# Side-chain swaps in a nanobody modelled against ribosome-binding factor A

Target, ribosome-binding factor A from Alphaproteobacteria: MARKTNAPGLPSQRQLRAGELIRHAVSDILAREDLRDPDLVGVIVTVGEVRCSPDLRHANIFVSPLGDDSEAGRGKLAEALNRAAGFLRGRLGREIDMKFTPQLHFIADKSYDEATAIDRLLADPRVRRDLDPE

Starting nanobody: QVQLVESGGGLVQAGGSLRLSCAASGFTVRKFWMYWYRQAPGKEREWVAAISSKGDDTEYADSVKGRFTISRDNAKNTVYLQMNSLKPEDTAVYYCYVLMRRDYWGQGTQVTVSA

Here is the predicted structure of the unmutated complex.
């Protein structure tokens, strides 16, 4: 009966907590660090979701540049952050209390597909309206 | 939609070999780490192996090191688990897994190792 929480595909509480810790810490690090990569200079990074693997060895960090919704801009940002991933992981290890600091993998956040639809739902105060498609 | 479909499970004698496949659709496997997990009856799901998005970084649970090999085939958008020197303890449902924005799991394939 209690095994319903064991359904494949549901993240554990540990995965959820790790994701939240990393999201906050990485957002703070990116806001405070003067990263020298030319593709990062003057770029405000929005850190969206952070998802950890079940073993907490890897974290996918979804990112987008503020004000640039182009596929090229998103890809360029993700590539630049991945070049800095080792440095950022080192900073992260000092900021969070985890036994093992996960490897960081930055992924360009989508502008339209699922991310855009989710953003519309979360931003809309009318969520659960009578007008929602059944 | 993202979908993972495992195949290649079956019944095998102890000491035998089996190759599992995980066919992915709705995304390109080369962008993501790919994983195998397993769940024996009455036990929690446990991690077995992982392969990096860039190809050649592989990780294994201690219980399978030296016996199992994870690999991928970019042309077929498929990840494999070669299982050698199988033991009765390896009996489980084997699941392919990818972490994207969500956790995605396949339906699983049964591997049964007889003594």
């Amino acid at each position: 009966m209690a095994r319903k929480t064991n359904a494949p595909g549901l993240p554990s509480q540990r995965q959820l907590r790790a994701g939240e810790l990393i999201r906050h810490a990485v957002s703070d690090i990116l806001a405070r660090e003067d990263l020298r990569d030319p593709d990062l200079v003057g770029v405000i990074v929005t850190v969206g979701e952070v998802r950890c693997s079940p073993d907490l060895r890897h974290a996918n960090i979804f990112v987008s540049p503020l004000g640039d919704d182009s596929e090229a801009g998103r890809g360029k940002l993700a590539e630049a952050l991945n070049r800095a991933a080792g440095f950022l992981r080192g900073r992260l290890g000092r900021e969070i209390d985890m036994k093992f600091t996960p490897q960081l993998h930055f992924i360009a956040d989508k502008s339209y597909d699922e991310a855009t639809a989710i953003d519309r739902l979360l931003a809309d105060p009318r969520v659960r309206r009578d007008l929602d498609p059944e | 939609q993202v979908q993972l479909v495992e195949s290649g499970g079956g019944l095998v004698q102890a000491g035998g070999s089996l190759r599992l496949s995980c066919a992915a659709s709705g995304f390109t496997v080369r962008k993501f780490w790919m994983y195998w997990y397993r769940q024996a009856p009455g036990k929690e799901r446990e991690w077995v192996a992982a392969i990096s998005s860039k190809g050649d970084d592989t990780e294994y649970a201690d219980s399978v090191k030296g016996r199992f090999t994870i690999s991928r085939d970019n042309a077929k958008n498929t990840v494999y688990l070669q299982m050698n020197s199988l033991k009765p303890e390896d009996t489980a449902v084997y699941y392919c897994y990818v972490l994207m924005r969500r956790d995605y799991w396949g339906q699983g394939t049964q591997v049964t190792v007889s003594a």

The site lay on target strands carrying E49, R51, H58, N60, F62, H105 and I107, with the S53–P54 loop, D109 and helical Q15 nearby. The nanobody engaged it through CDR1, CDR3 and framework aromatics. Numbering is sequential along each chain and follows no antibody scheme.

All structures and effects came from computation, not from experiment. Each mutant was compared with the parent sequence, meaning the best design up to that point.

## 1. Positions 101 and 103

Swapping R to N at position 101 and D to H at position 103, both in CDR3, greatly reduced predicted binding. Binder R101 had formed salt bridges with target E49 and D109 and packed against F62, while binder D103 had hydrogen-bonded to target Q15. The mutant could not be docked reliably. A short, neutral asparagine cannot replace those salt bridges, though either swap could have been responsible.

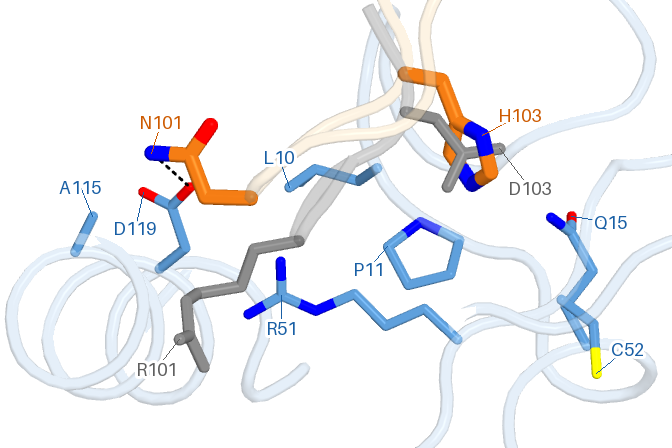
R to N at position 101 and D to H at position 103 near target Q15 and R51, with old side chains gray, new ones orange and target residues blue. Dashes in these pictures mark polar contacts in a single prediction; the text follows the consensus of the predictions, so the two can differ.

## 2. Positions 35 and 59

Y to Q at position 35 (CDR1), together with E to R at position 59 (CDR2), was predicted to destabilize the complex severely. Binder Y35 had rested against target S53, and binder E59 had only grazed target R57 and H58. No dependable binding mode emerged. An arginine beside target R57 might be repelled, but the swaps were not tested separately.

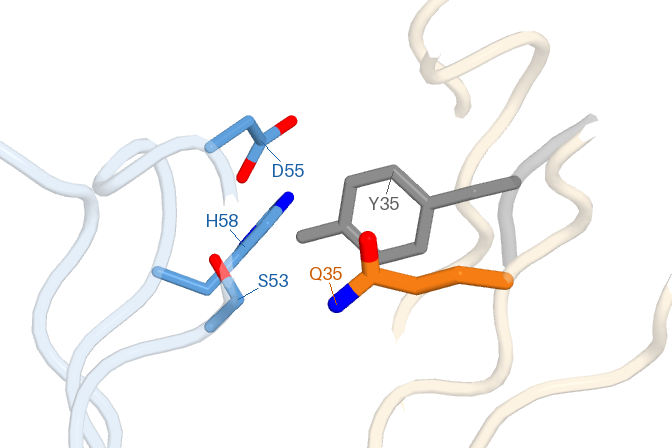
Y to Q at position 35, with target S53, D55 and H58.

## 3. Positions 35 and 101

The mutant with Y to R at position 35 and R to K at position 101 scored below the parent sequence. Its placement on the target was uncertain. Lysine retains the charge that paired with target E49 and D109 but lacks arginine's broad, flat hydrogen-bonding group. The other swap put a positive charge where tyrosine had met target S53, and either could have mattered.

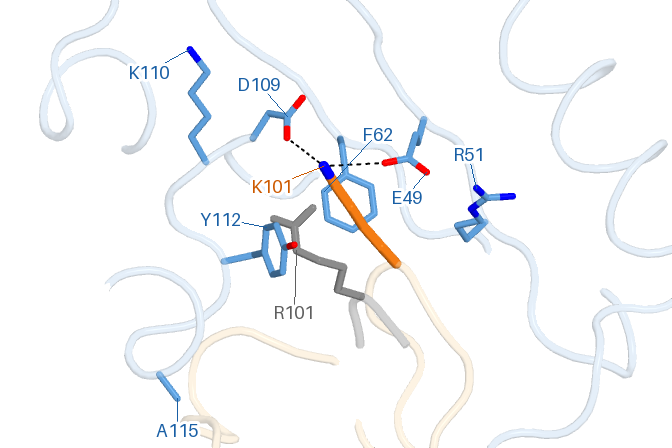
R to K at position 101, with target E49, F62 and D109.

## 4. Position 103

Predicted binding improved with D to Q at position 103. The glutamine kept the hydrogen bond to target Q15, packed on G9 and added hydrogen bonds to the backbone of G9 and L10. Binder R101 also gained a salt bridge with target D113. Glutamine is longer than aspartate and can donate hydrogen bonds, which probably suited the exposed backbone of this loop. This mutant became the parent sequence.

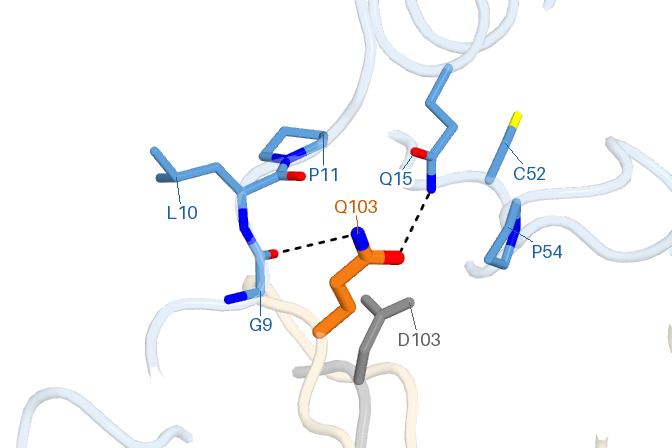
D to Q at position 103, with target G9, L10 and Q15.

## 5. Positions 32 and 100

F to S at position 32 (CDR1) with M to Y at position 100 (CDR3) probably lowered predicted affinity. Binder F32 had packed against target I107 and Y112, whereas serine made no lasting contact. Position 100 moved from target Y112 to F62 and I107. The nanobody shifted, bringing its K31 near the like-charged target K110 and breaking the salt bridge to target D113. The new ring seemingly did not offset these changes.

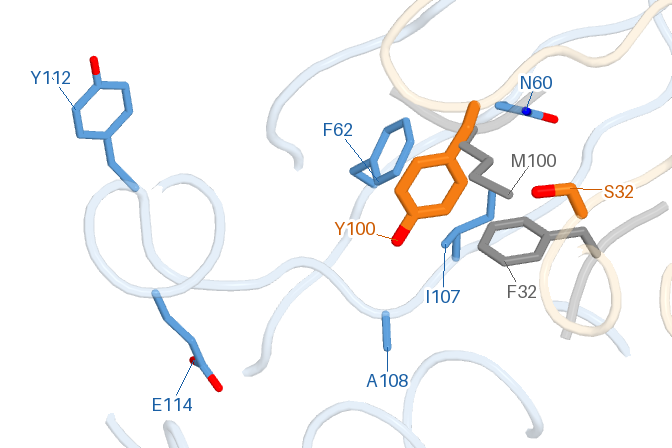
F to S at position 32 and M to Y at position 100, with target F62, I107 and Y112.

## 6. Positions 97 and 99

Predicted affinity was far lower after Y to E at position 97 and L to F at position 99, both in CDR3. Binder Y97 had covered target S53 and P54, and binder L99 had fitted against target R51, C52, S53 and N60. The model found no convincing arrangement for the mutant. Burying a carboxylate against proline, crowding the leucine's site, or both could explain this.

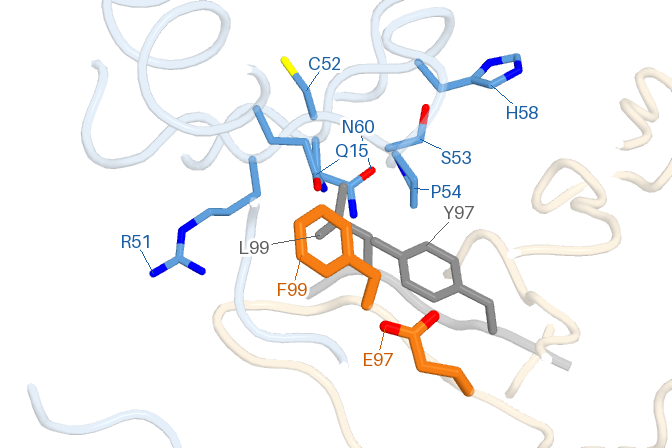
Y to E at position 97 and L to F at position 99, with target R51, S53, P54 and N60.

## 7. Position 103

Q to L at position 103 was expected to hurt considerably. Leucine is similar in size to glutamine, but its side chain cannot hydrogen-bond to target Q15 or the G9–L10 backbone, and no reliable complex was obtained. This single swap suggested that the position needed polar bonding as well as bulk.

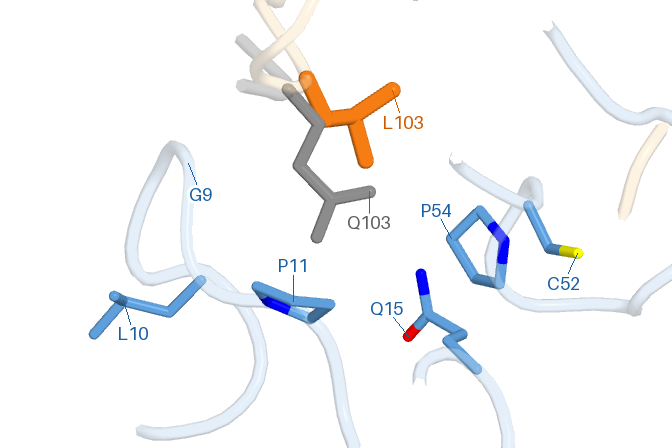
Q to L at position 103, with target G9, L10 and Q15.

## 8. Positions 53 and 102

With S to P at position 53 (CDR2) and R to S at position 102 (CDR3), the mutant scored above the parent sequence. Binder S53 had made no consistent contact, and the proline just brushed target H105. Position 102 went from packing on target E114 to a backbone hydrogen bond with it. The nanobody repositioned, and its R101 lost the salt bridge to target D113. These modest contacts did not clearly explain the gain, although proline may have stiffened CDR2. Both swaps were carried forward.

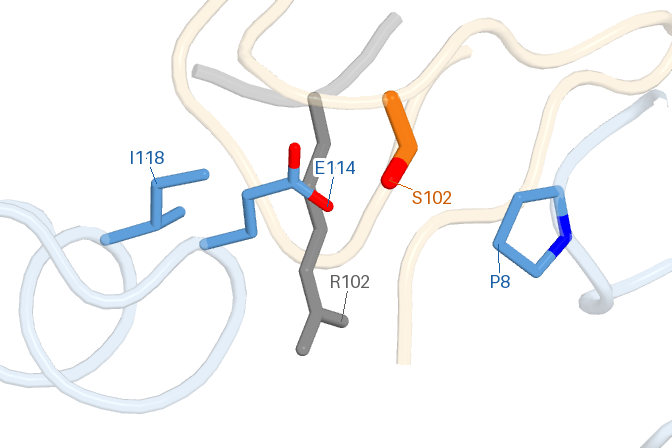
R to S at position 102, with target P8, E114 and I118.

## 9. Position 97

Changing Y to I at position 97 sharply reduced predicted binding. The tyrosine had packed on target P54, but isoleucine held no stable contact and the binding orientation changed. Aromatic rings pack well against proline, and a shorter, branched side chain probably could not reach it.

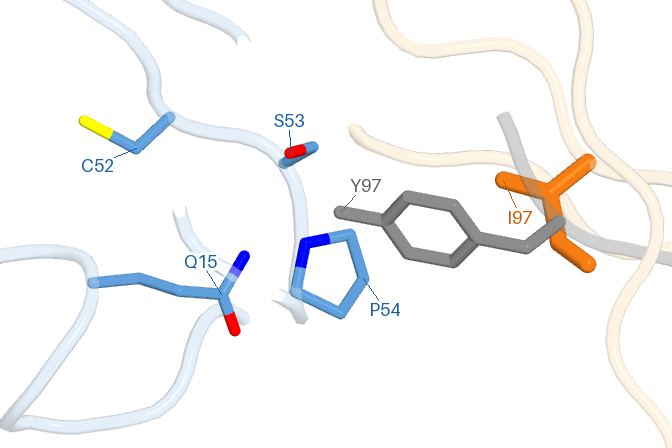
Y to I at position 97, with target S53 and P54.

## 10. Positions 30 and 35

R to K at position 30 and Y to D at position 35, both in CDR1, were predicted to stabilize the complex. Neither residue at position 30 engaged the target steadily. Aspartate gave up the tyrosine's packing on target S53 but still touched and hydrogen-bonded to H58. Elsewhere, binder P53 settled on target H105, binder Y97 reached target S53, and binder M100 gained a backbone hydrogen bond to target N60, while binder E59 lost its bond to H58. The smaller residue may have allowed a closer fit. Both swaps entered the parent sequence.

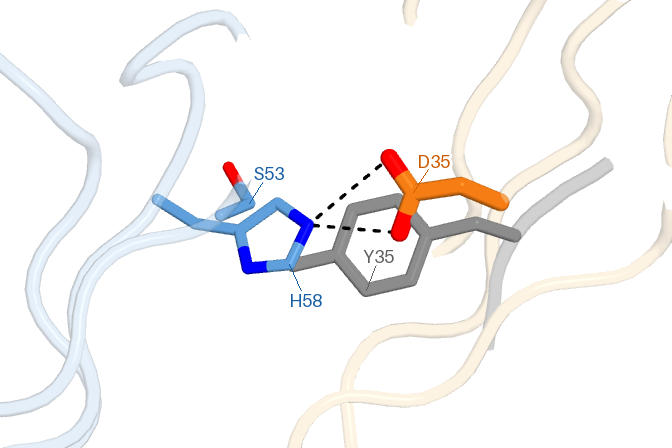
Y to D at position 35, with target S53 and H58.

## 11. Positions 99 and 104

The CDR3 swaps L to Y at position 99 and Y to V at position 104 scored far below the parent sequence, and the mutant had no well-defined binding mode. Binder Y104 had lain against target A7 and P8, which valine would cover less well. As in mutant 6, a ring replaced the leucine next to target R51 and N60. Crowding was plausible, but both mutants carried a second swap.

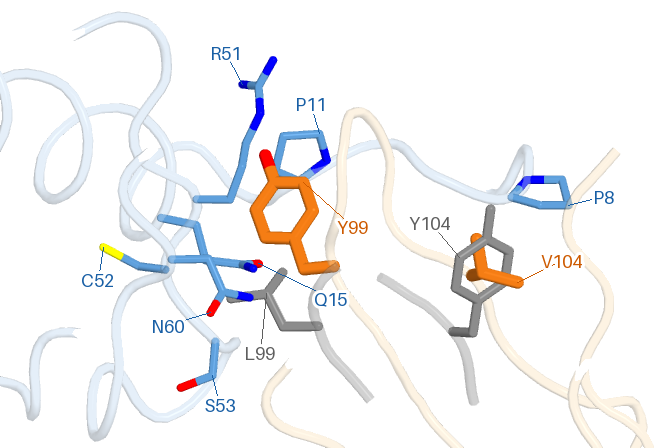
L to Y at position 99 and Y to V at position 104, with target P8, R51 and N60.

## 12. Position 33

Predicted binding was essentially unchanged by W to Y at position 33 in CDR1. Both residues packed on target H58, Q103 and H105, and binder L99 picked up a contact with H58. A smaller aromatic apparently covered this surface adequately. The parent sequence kept tryptophan.

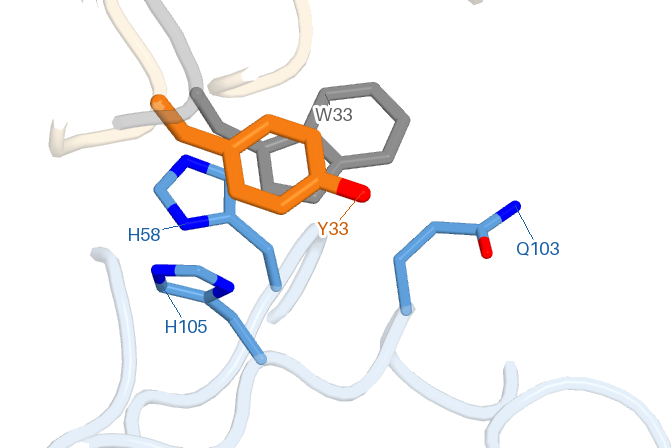
W to Y at position 33, with target H58, Q103 and H105.

## 13. Position 35

Reverting D to Y at position 35 lowered predicted affinity. Tyrosine again touched target S53 and H58, and binder E59 regained its hydrogen bond to H58. However, the nanobody shifted, losing the contacts of its Y97, M100 and S102 with target S53, N60 and P8, respectively. Because K30 remained, this isolated the benefit of aspartate, which seemed to lie in letting CDR3 seat better.

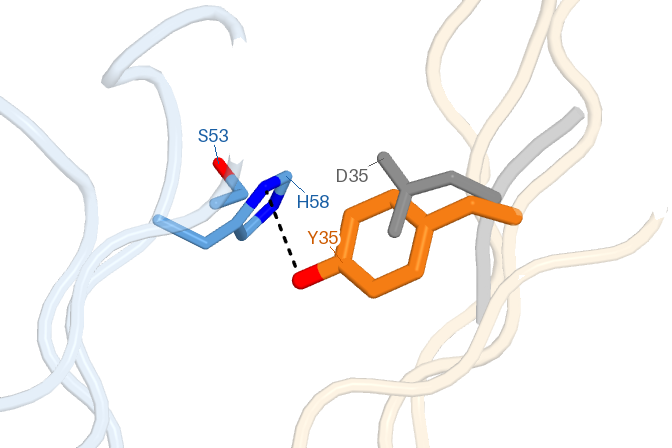
D to Y at position 35, with target S53 and H58.

## 14. Positions 33 and 102

W to F at position 33 plus S to R at position 102 scored about level with the parent sequence. Phenylalanine preserved the packing on target H58, Q103 and H105, and arginine touched target P8 as serine had. Both positions appeared tolerant, although opposing effects could have cancelled. Neither swap was retained.

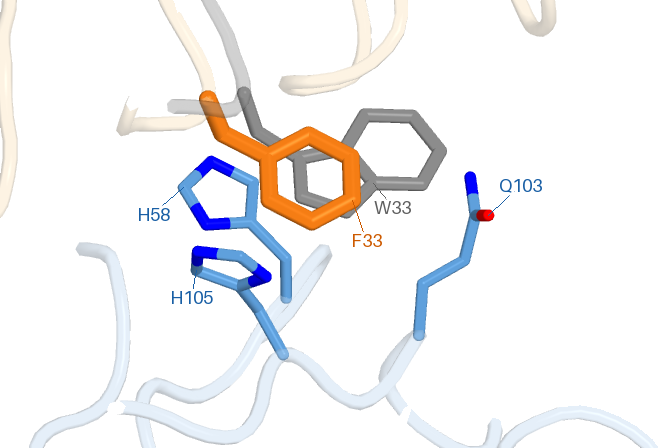
W to F at position 33, with target H58, Q103 and H105.

## 15. Position 103

Q to E at position 103 was predicted to destabilize the complex. Glutamate kept the hydrogen bond to target Q15 but lost those to G9 and L10, along with the packing on G9. Binder S102 also left target P8. Since glutamate matches glutamine's length, the difference probably lay in its charge and its inability to donate a side-chain hydrogen bond.

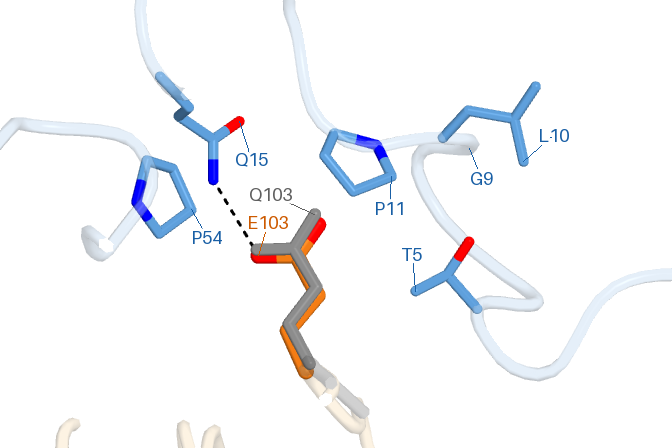
Q to E at position 103, with target G9, L10 and Q15.

## The best design and what the target favored

Mutant 10 was the best overall, with a confidently modelled interface and far higher predicted affinity than the starting nanobody. It carried K30, D35, P53, S102 and Q103.

Final nanobody: QVQLVESGGGLVQAGGSLRLSCAASGFTVKKFWMDWYRQAPGKEREWVAAISPKGDDTEYADSVKGRFTISRDNAKNTVYLQMNSLKPEDTAVYYCYVLMRSQYWGQGTQVTVSA

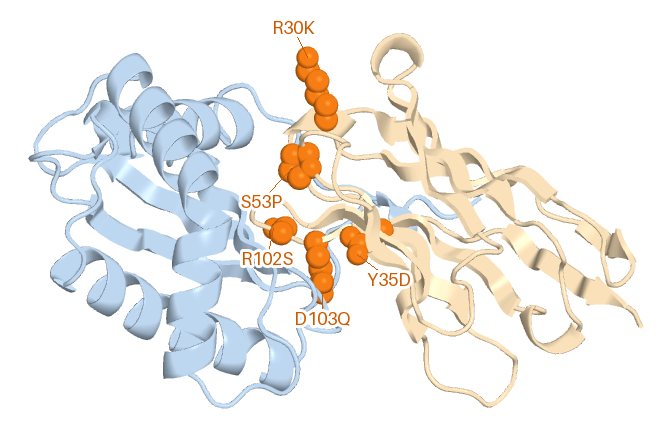
The final complex, with the target pale blue, the nanobody pale orange and side chains differing from the start as orange spheres.

Single swaps gave the clearest guidance. The predictions favored a neutral amide at binder position 103, bridging target Q15 and the G9–L10 backbone, over an acid or leucine. They also favored tyrosine at position 97 against target P54, and a small aspartate at position 35 beside target H58. Position 33 accepted each aromatic tried.

Paired swaps supported, less firmly, keeping binder R101 for target E49 and D109, L99 against the target's R51–S53 stretch, F32 on target I107 and Y104 on target A7 and P8. Binder P53 and S102 helped as a pair, and K30 had no demonstrated role. The models argued for avoiding rings at position 99, shorter replacements for R101, and loss of the aromatics at positions 32, 97 and 104.